# Reshaping a nanobody against a DUF4468 domain-containing protein

A tryptophan sits among the loops that form this binding site, with a methionine, an isoleucine and prolines for company. The target is a DUF4468 domain-containing protein from Gammaproteobacteria, and the binder is a nanobody. No binding was measured: every structure and outcome here was computed.

Target: MKNIMFSLLLIVSIQGCTSADSVNYPISQSDIQPQTYTFLDLKGDKGELWKKARNHIATVYGDSKEVMRVEDESEGSLIGKGLVQWKMIDSAISPYCYSSYDIRFLAKDGRARLQLELLPGVPAGSECVAWTLPSKYGYDQVLTKFGLMAKKFETSLRGEDSIGSMNDF

Starting nanobody: QVQLAESGGGLVQPGGSLRLSCSASGGSFDFFLNGWYRQAPGKQRELVASIFVGRRITTNYADSVKGRFTISRDNVEKRVYLEMNNLKPEDTAVYYCNAHDLAGEYWGQGTQVTVSS

Folding the sequences together gives this model.
């Protein structure tokens, strides 16, 4: 069938050997994988966890270029965007390169899920106009930073809600 | 296939000036990041200056050379330059041209700069 021959041609084309292997080369769209972090055994119901997540984002991204698009407490969801910096070269004087990413959060009773997904495009603050997707070197940094962001997010979800301690009146 | 060649090194007295030039052969002049590095005997190679060709031209310098060295790029002559003024004995090193394009990273063979009275 013609679909099988098309697939074989794509495989051969993808194995073009020299420039595609460079760490400077942009990743392809198919290299983007949403990074999903699931937090189990949390204290609190959906509403409490949602408020902790909202407060975390407000604290960490309050002056950032991040924009919240959806804040739906009844569904336990938050949807927004952020910016992440990556280096072009391993040097303190590397150019400033930025990429946008989606933030998706869903709370349930005693558990939550965070998803971070790189978006194509060159944000206004980025000097790296030829990289509508980050370089391979840059994307590895983005994935590392997503992991660190998720760890900080988890710490906030497991921490005590300071507002809740005021409810004893 | 891309080869970089430095020129303009030499012996100069303290306080003097030199202009280093970098040209490319065996490819096109499609570099998005050019740099000058230096390595003194017994020391690690260090970035001295960089020029990034993005939405605008962005330059960066090591603290030790700020105000004395200027990196520039000439797209017509297809060269990258390092203008070195007020040279000091601690600037003595082999200076290397570096360039990045999408295919990879390239280095020149180096040019000796010696600052001595």
């Amino acid at each position: 069938m013609k679909n099988i021959m098309f697939s074989l041609l794509l495989i051969v084309s993808i194995q073009g050997c020299t420039s595609a292997d460079s760490v400077n080369y942009p990743i392809s769209q198919s290299d983007i994988q949403p990074q999903t972090y699931t937090f189990l055994d949390l204290k609190g119901d959906k509403g409490e966890l949602w408020k902790k997540a909202r407060n975390h984002i407000a604290t960490v991204y309050g002056d950032s270029k991040e924009v919240m698009r959806v804040e739906d407490e009844s569904e336990g969801s938050l949807i927004g965007k952020g910016l992440v910096q990556w280096k072009m070269i391993d040097s303190a004087i590397s150019p400033y390169c930025y990429s946008s990413y989606d933030i998706r959060f869903l709370a349930k009773d005693g558990r939550a899920r965070l998803q971070l997904e790189l978006l194509p495009g060159v944000p206004a603050g980025s000097e790296c106009v030829a990289w509508t997707l980050p370089s391979k070197y840059g994307y590895d940094q983005v994935l590392t930073k997503f992991g660190l962001m998720a760890k900080k997010f988890e710490t906030s979800l497991r921490g005590e809600d300071s507002i809740g301690s005021m409810n004893d009146f | 296939q891309v080869q970089l060649a430095e020129s303009g090194g030499g012996l100069v007295q303290p306080g003097g000036s030199l202009r280093l030039s970098c040209s490319a052969s065996g490819g096109s002049f499609d570099f998005f990041l050019n740099g000058w590095y230096r390595q003194a005997p017994g020391k690690q190679r260090e970035l001295v200056a960089s020029i990034f060709v993005g939405r605008r031209i962005t330059t960066n310098y090591a603290d030790s050379v700020k105000g004395r060295f200027t990196i520039s790029r000439d797209n017509v002559e297809k060269r990258v330059y390092l203008e070195m003024n007020n040279l000091k004995p601690e600037d003595t090193a082999v200076y290397y041209c570096n360039a990045h394009d999408l295919a990879g990273e390239y280095w020149g063979q180096g040019t000796q700069v010696t600052v001595s009275s």

Numbering runs sequentially along each chain, without an antibody scheme. Each step changed the incumbent, the best design so far. Changed residues belong to the binder, and their contact partners to the target.

## Step 1: histidine in place of Gly54, isoleucine in place of Leu102, alanine in place of Gly104

Gly54, in CDR2, grazed target Glu127 and Val129. In CDR3, Leu102 rested on Trp131 and made a backbone hydrogen bond to Ser22, while Gly104 made one to Asn24. The changes were predicted to make binding much weaker. No reliable pose emerged, leaving the cause open.

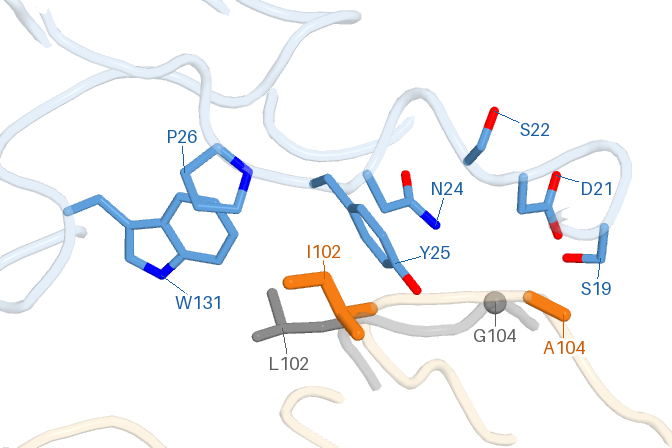
Ile102 and Ala104 near target Asn24 and Trp131, with old side chains gray, new ones orange and target residues blue. Each close-up shows one of several predicted models, with close polar atoms joined by dashes; the text follows the consensus of the predictions, so the two can differ.

## Step 2: leucine in place of Phe52, tyrosine in place of Asp101, isoleucine in place of Leu102

Phe52 lay against target Pro95, Glu127 and Cys128, Asp101 had a backbone bond to Asn24, and Leu102 met Trp131. Carrying these changes, the binder was expected to attach far less firmly. Its placement was uncertain; perhaps isoleucine's early branch fitted poorly.

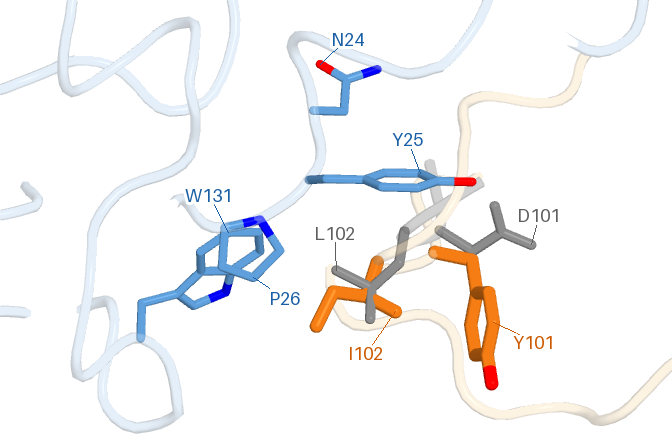
Ile102 and Tyr101 near target Asn24 and Trp131.

## Step 3: serine in place of Leu33, phenylalanine in place of Gly54, valine in place of Leu102

Leu33, in CDR1, touched target Ile89, Gly54 skirted Val129, and Leu102 met Trp131. The variant performed far worse than the incumbent in prediction. It found no dependable pose, and serine may have offered Ile89 too little nonpolar surface.

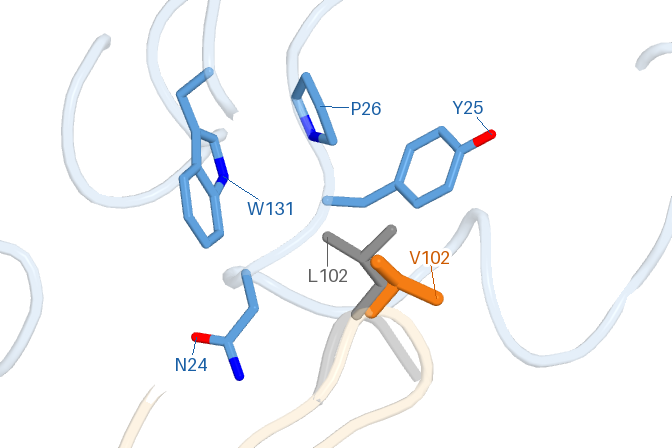
Val102, overlaid on the earlier pose, near target Trp131.

## Step 4: tyrosine in place of Arg55 and Arg56, asparagine in place of His100

Arg55 bonded backbone to backbone with target Glu127 and leaned on Val129. Arg56 formed a salt bridge with Glu127, and His100 touched Ile89. The changes made modelled binding much weaker. With no credible pose, the contacts could not say why.

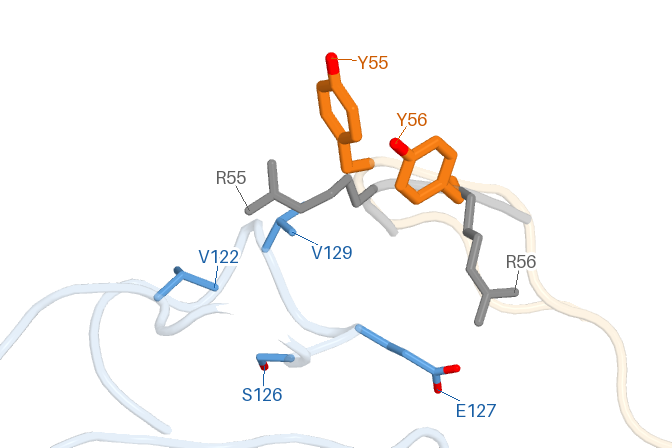
Tyr55 and Tyr56 near target Glu127 and Val129.

## Step 5: arginine in place of Phe32, glutamine in place of Leu33, serine in place of Gly104

Phe32 nestled against target Asn24, Met88 and Trp131, Leu33 met Ile89, and Gly104 bonded to Asn24. This binder was expected to attach far less firmly. It lacked a settled pose, possibly because long polar side chains suited the greasy patch badly.

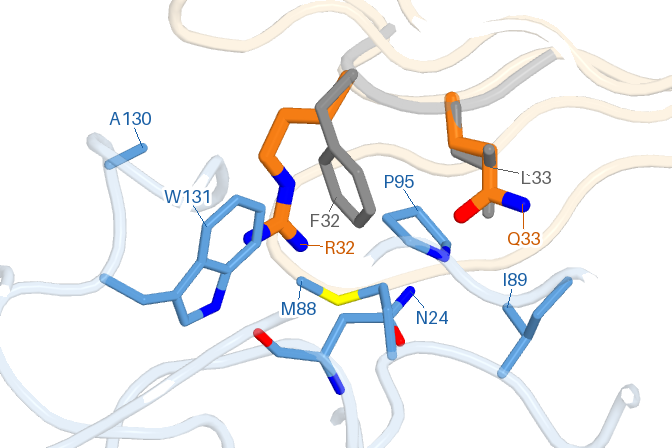
Arg32 and Gln33, overlaid on the earlier pose, near target Met88 and Ile89.

## Step 6: leucine in place of Gly54 and Gly104, methionine in place of Glu105

Gly54 grazed target Val129, Gly104 bonded to Asn24, and Glu105 had no lasting partner. The variant's predicted performance fell far below the incumbent's. No trustworthy pose formed, perhaps for lack of room at the glycines.

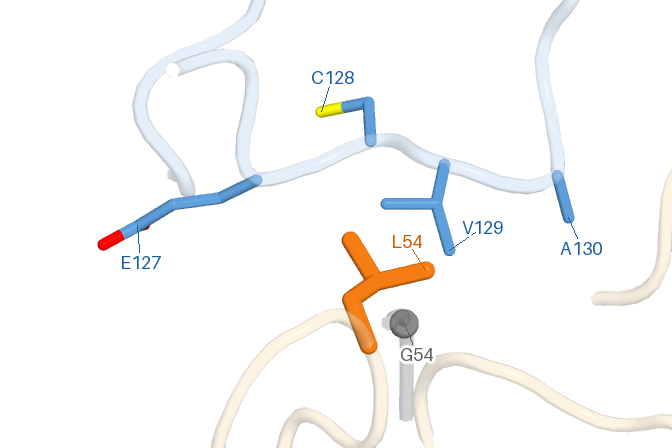
Leu54 near target Glu127 and Val129.

## Step 7: phenylalanine in place of Leu33, threonine in place of Arg56, glutamine in place of Glu105

Leu33 touched target Ile89, Arg56 paired with Glu127, and Glu105 was unengaged. Together the changes made predicted binding stronger, and this design became the incumbent. Phe33 kept the Ile89 contact, perhaps covering it better, and Gln105 brushed Asn24. Thr56 gave up the salt bridge, which was evidently dispensable here.

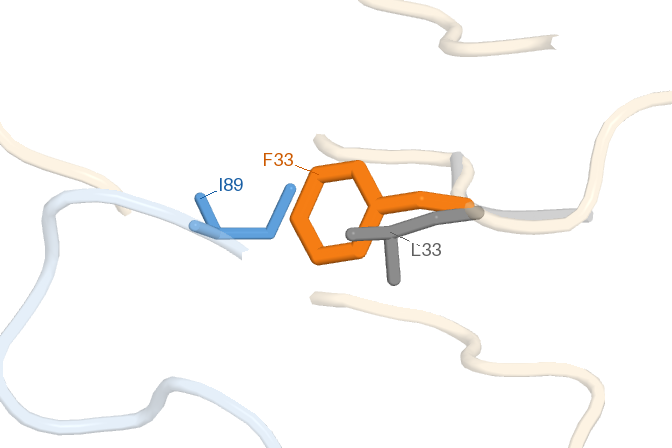
Phe33 beside target Ile89, with the old binder overlaid on the new pose.

## Step 8: phenylalanine in place of His100, serine in place of Asp101, tyrosine in place of Ala103

His100 touched target Ile89, Asp101 bonded to Asn24, and Ala103 grazed Ser22 and Tyr25. Carrying these, the binder was expected to attach less firmly. Phe100 added Met88, and Tyr103 made a backbone bond to Tyr25. However, positions 101 and 104 lost their Asn24 bonds, and Phe32 left Asn24 and Met88 for Ala130. Those losses may have outweighed the gains.

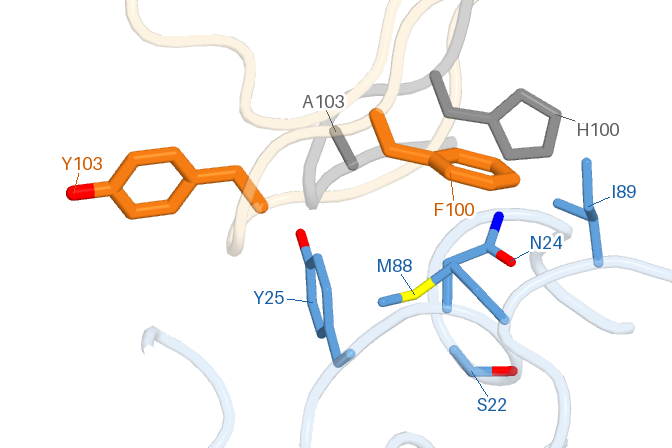
Phe100 and Tyr103 near target Tyr25, Met88 and Ile89.

## Step 9: proline in place of Leu102, serine in place of Gly104

Leu102 lay against target Tyr25 and Trp131 and bonded to Ser22; Gly104 bonded to Asn24. The modelled variant performed far worse than the incumbent. Its pose was unresolved. Proline stiffens the backbone and lacks an amide hydrogen, so it may have distorted CDR3.

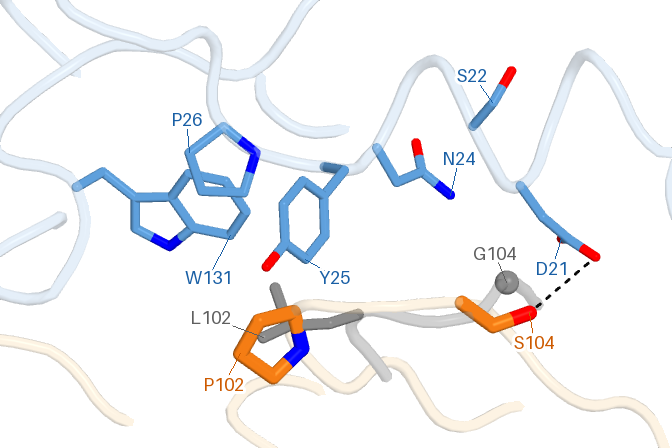
Pro102 and Ser104 near target Asn24, Tyr25 and Trp131.

## Step 10: tyrosine in place of Phe52 and Arg55, proline in place of Thr58

Phe52 covered target Pro95 and Cys128, Arg55 bonded to the backbone of Ser126 and Glu127, and Thr58 grazed Glu127. The changes made computed binding much weaker. No convincing pose remained; tyrosine probably could not reproduce arginine's flexible reach.

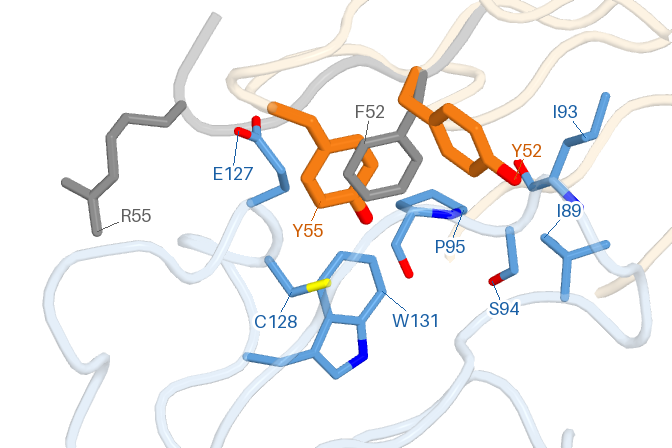
Tyr52 and Tyr55, overlaid on the earlier pose, near target Pro95 and Glu127.

## Step 11: tyrosine in place of Gly54, histidine in place of Gly104

Gly54 skirted target Glu127 and Val129, and Gly104 bonded to Asn24. With both rings, the binder was expected to attach far less firmly. It could not be placed reliably, again suggesting crowding.

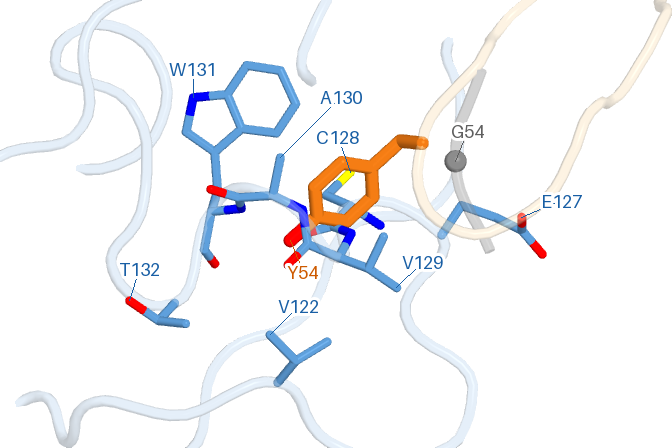
Tyr54, overlaid on the earlier pose, near target Glu127 and Val129.

## Step 12: histidine in place of Phe32, phenylalanine in place of His100, serine in place of Asp101

Phe32 met target Asn24, Met88 and Trp131, His100 touched Ile89, and Asp101 bonded to Asn24. In prediction the variant performed far better than the incumbent, and replaced it.

The pose shifted. His32 settled against Ala130 and Trp131, while Phe100 spanned Met88, Ile89 and Trp131. Phe52 gained Met88, Leu102 gained Pro26 and framework Leu47 gained Ser91, although positions 101 and 104 lost their Asn24 bonds. Step 8 also carried Phe100 and Ser101, so context mattered: the smaller His32 may have made room for Phe100.

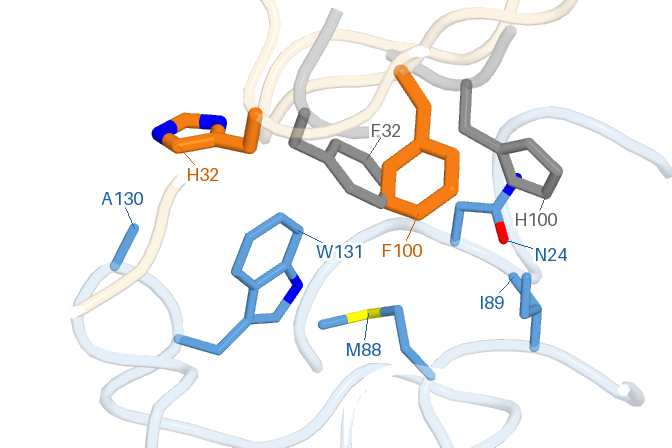
His32 and Phe100 near target Met88, Ile89 and Trp131.

## Step 13: phenylalanine in place of His32, proline in place of Leu102

Both old residues touched target Ala130 and Trp131, and Leu102 also reached Pro26. The changes made predicted binding much weaker. No dependable pose emerged, as with every earlier replacement of Leu102.

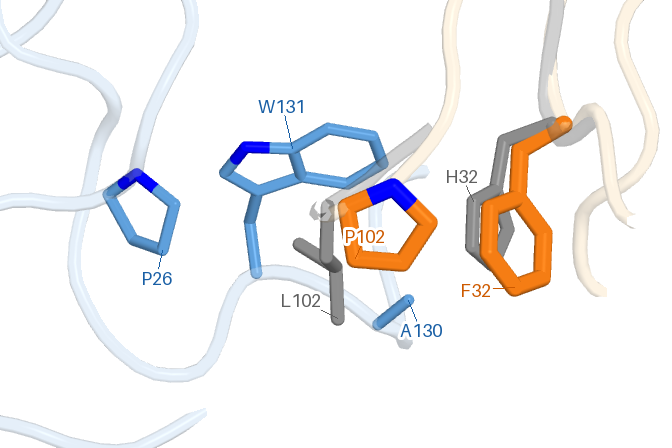
Phe32 and Pro102, overlaid on the earlier pose, near target Pro26 and Trp131.

## Step 14: tryptophan in place of Phe33, serine in place of Gly54, isoleucine in place of Phe100

Phe33 met target Ile89 and Pro95, Gly54 grazed Glu127, and Phe100 spanned Met88, Ile89 and Trp131. This binder was expected to attach far less firmly. Trp33 kept its partners and Ser54 bonded to Glu127's backbone, but the pose moved, Ile100 lost Ile89 and Leu47 lost Ser91. Isoleucine perhaps filled the patch less well than a flat ring.

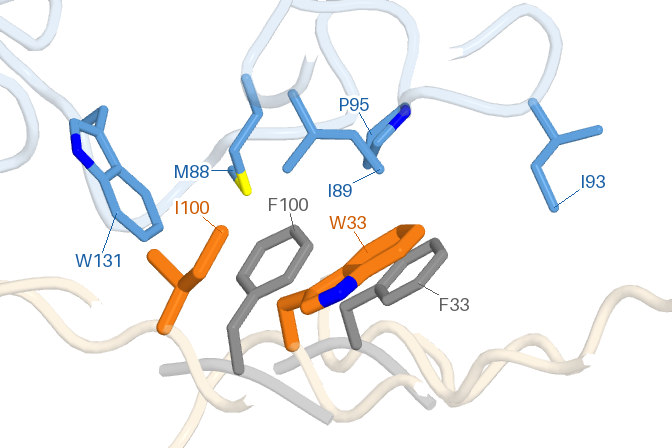
Ile100 and Trp33 near target Met88, Ile89 and Pro95.

## Step 15: tyrosine in place of Ala103, serine in place of Gly104

Ala103 had a backbone bond to target Tyr25, and Gly104 only brushed Asp21 and Tyr25. The modelled variant performed better than the incumbent and took its place. Tyr103 kept the bond and laid its ring against Tyr25 and Pro26. Ser104 and Ser101 both made backbone bonds to Asn24, and Phe52 reached Trp131. Each change had appeared in unsuccessful variants, so their pairing or the shifted pose probably mattered.

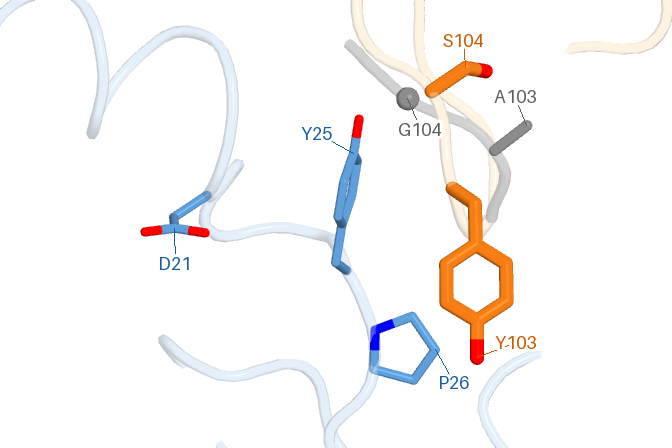
Tyr103 and Ser104 near target Tyr25 and Pro26.

## Step 16: threonine in place of Ser28, phenylalanine in place of His32, glycine in place of Ser104

Ser28 had no regular partner, His32 touched target Ala130 and Trp131, and Ser104 bonded to Asn24. The changes made computed binding much weaker. Without a reliable pose, the cause stayed unclear.

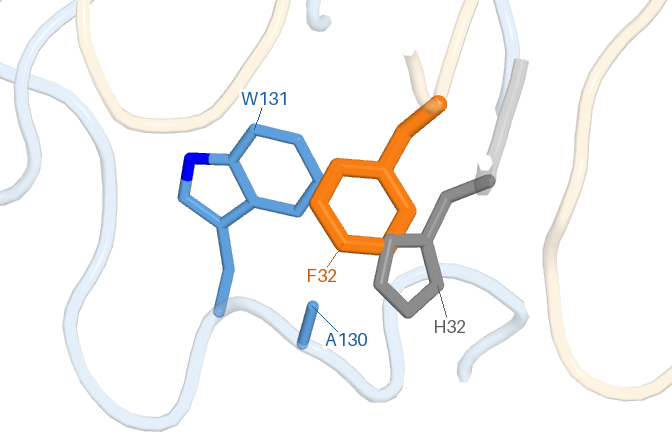
Phe32 near target Ala130 and Trp131.

## Step 17: phenylalanine in place of His32, arginine in place of Thr56, alanine in place of Tyr103

His32 met target Ala130 and Trp131, Thr56 grazed Glu127, and Tyr103 lay on Tyr25 and Pro26. Carrying these reversions, the binder was expected to attach less firmly. Phe32 kept its partners and Arg56 made a backbone bond to Glu127, but Ala103 only brushed Tyr25, and both serines lost their Asn24 bonds. Tyr103 may have been bracing CDR3.

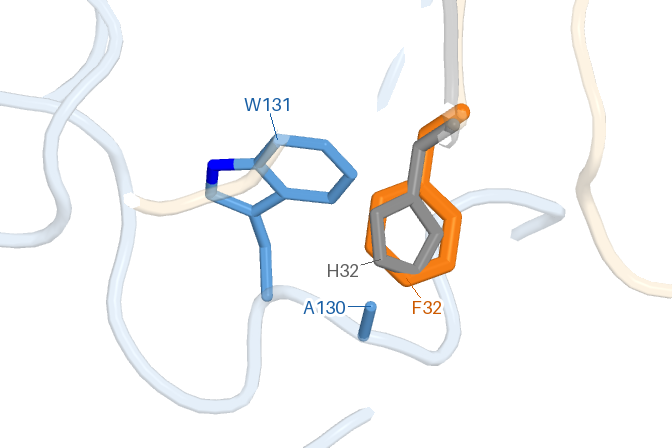
Phe32 beside target Ala130 and Trp131.

## What this target wants from a binder

The best design came from step 15 and carried the changes of steps 7, 12 and 15. It was predicted to bind far better than the start, with a confidently modelled interface.

Final nanobody: QVQLAESGGGLVQPGGSLRLSCSASGGSFDFHFNGWYRQAPGKQRELVASIFVGRTITTNYADSVKGRFTISRDNVEKRVYLEMNNLKPEDTAVYYCNAFSLYSQYWGQGTQVTVSS

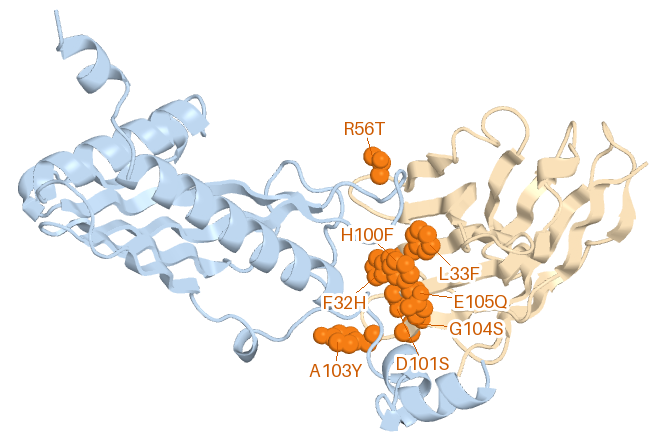
The final complex, with the target pale blue, the binder pale orange and changed side chains as orange spheres.

The predictions favored nonpolar cover for target Met88, Ile89 and Trp131, supplied by binder Phe33, Phe52, Phe100 and Leu102, with the smaller, more polar His32 alongside. Framework Leu47 and Asn60 covered target Ile93.

Around this core, they favored hydrogen bonds. Binder Arg55 reached the target backbone at Pro123, Ala124 and Ser126. The small Ser101 and Ser104, with polar Gln105, held target Asn24, while aromatic Tyr103 lay on Tyr25 and Pro26. A salt bridge from position 56 was unnecessary.

The predictions disfavored variants that replaced Phe52, Gly54, Arg55 or Leu102, made position 33 polar, or put bulk at 104. Because changes always came in groups, these were patterns across variants, and no single change was tested alone.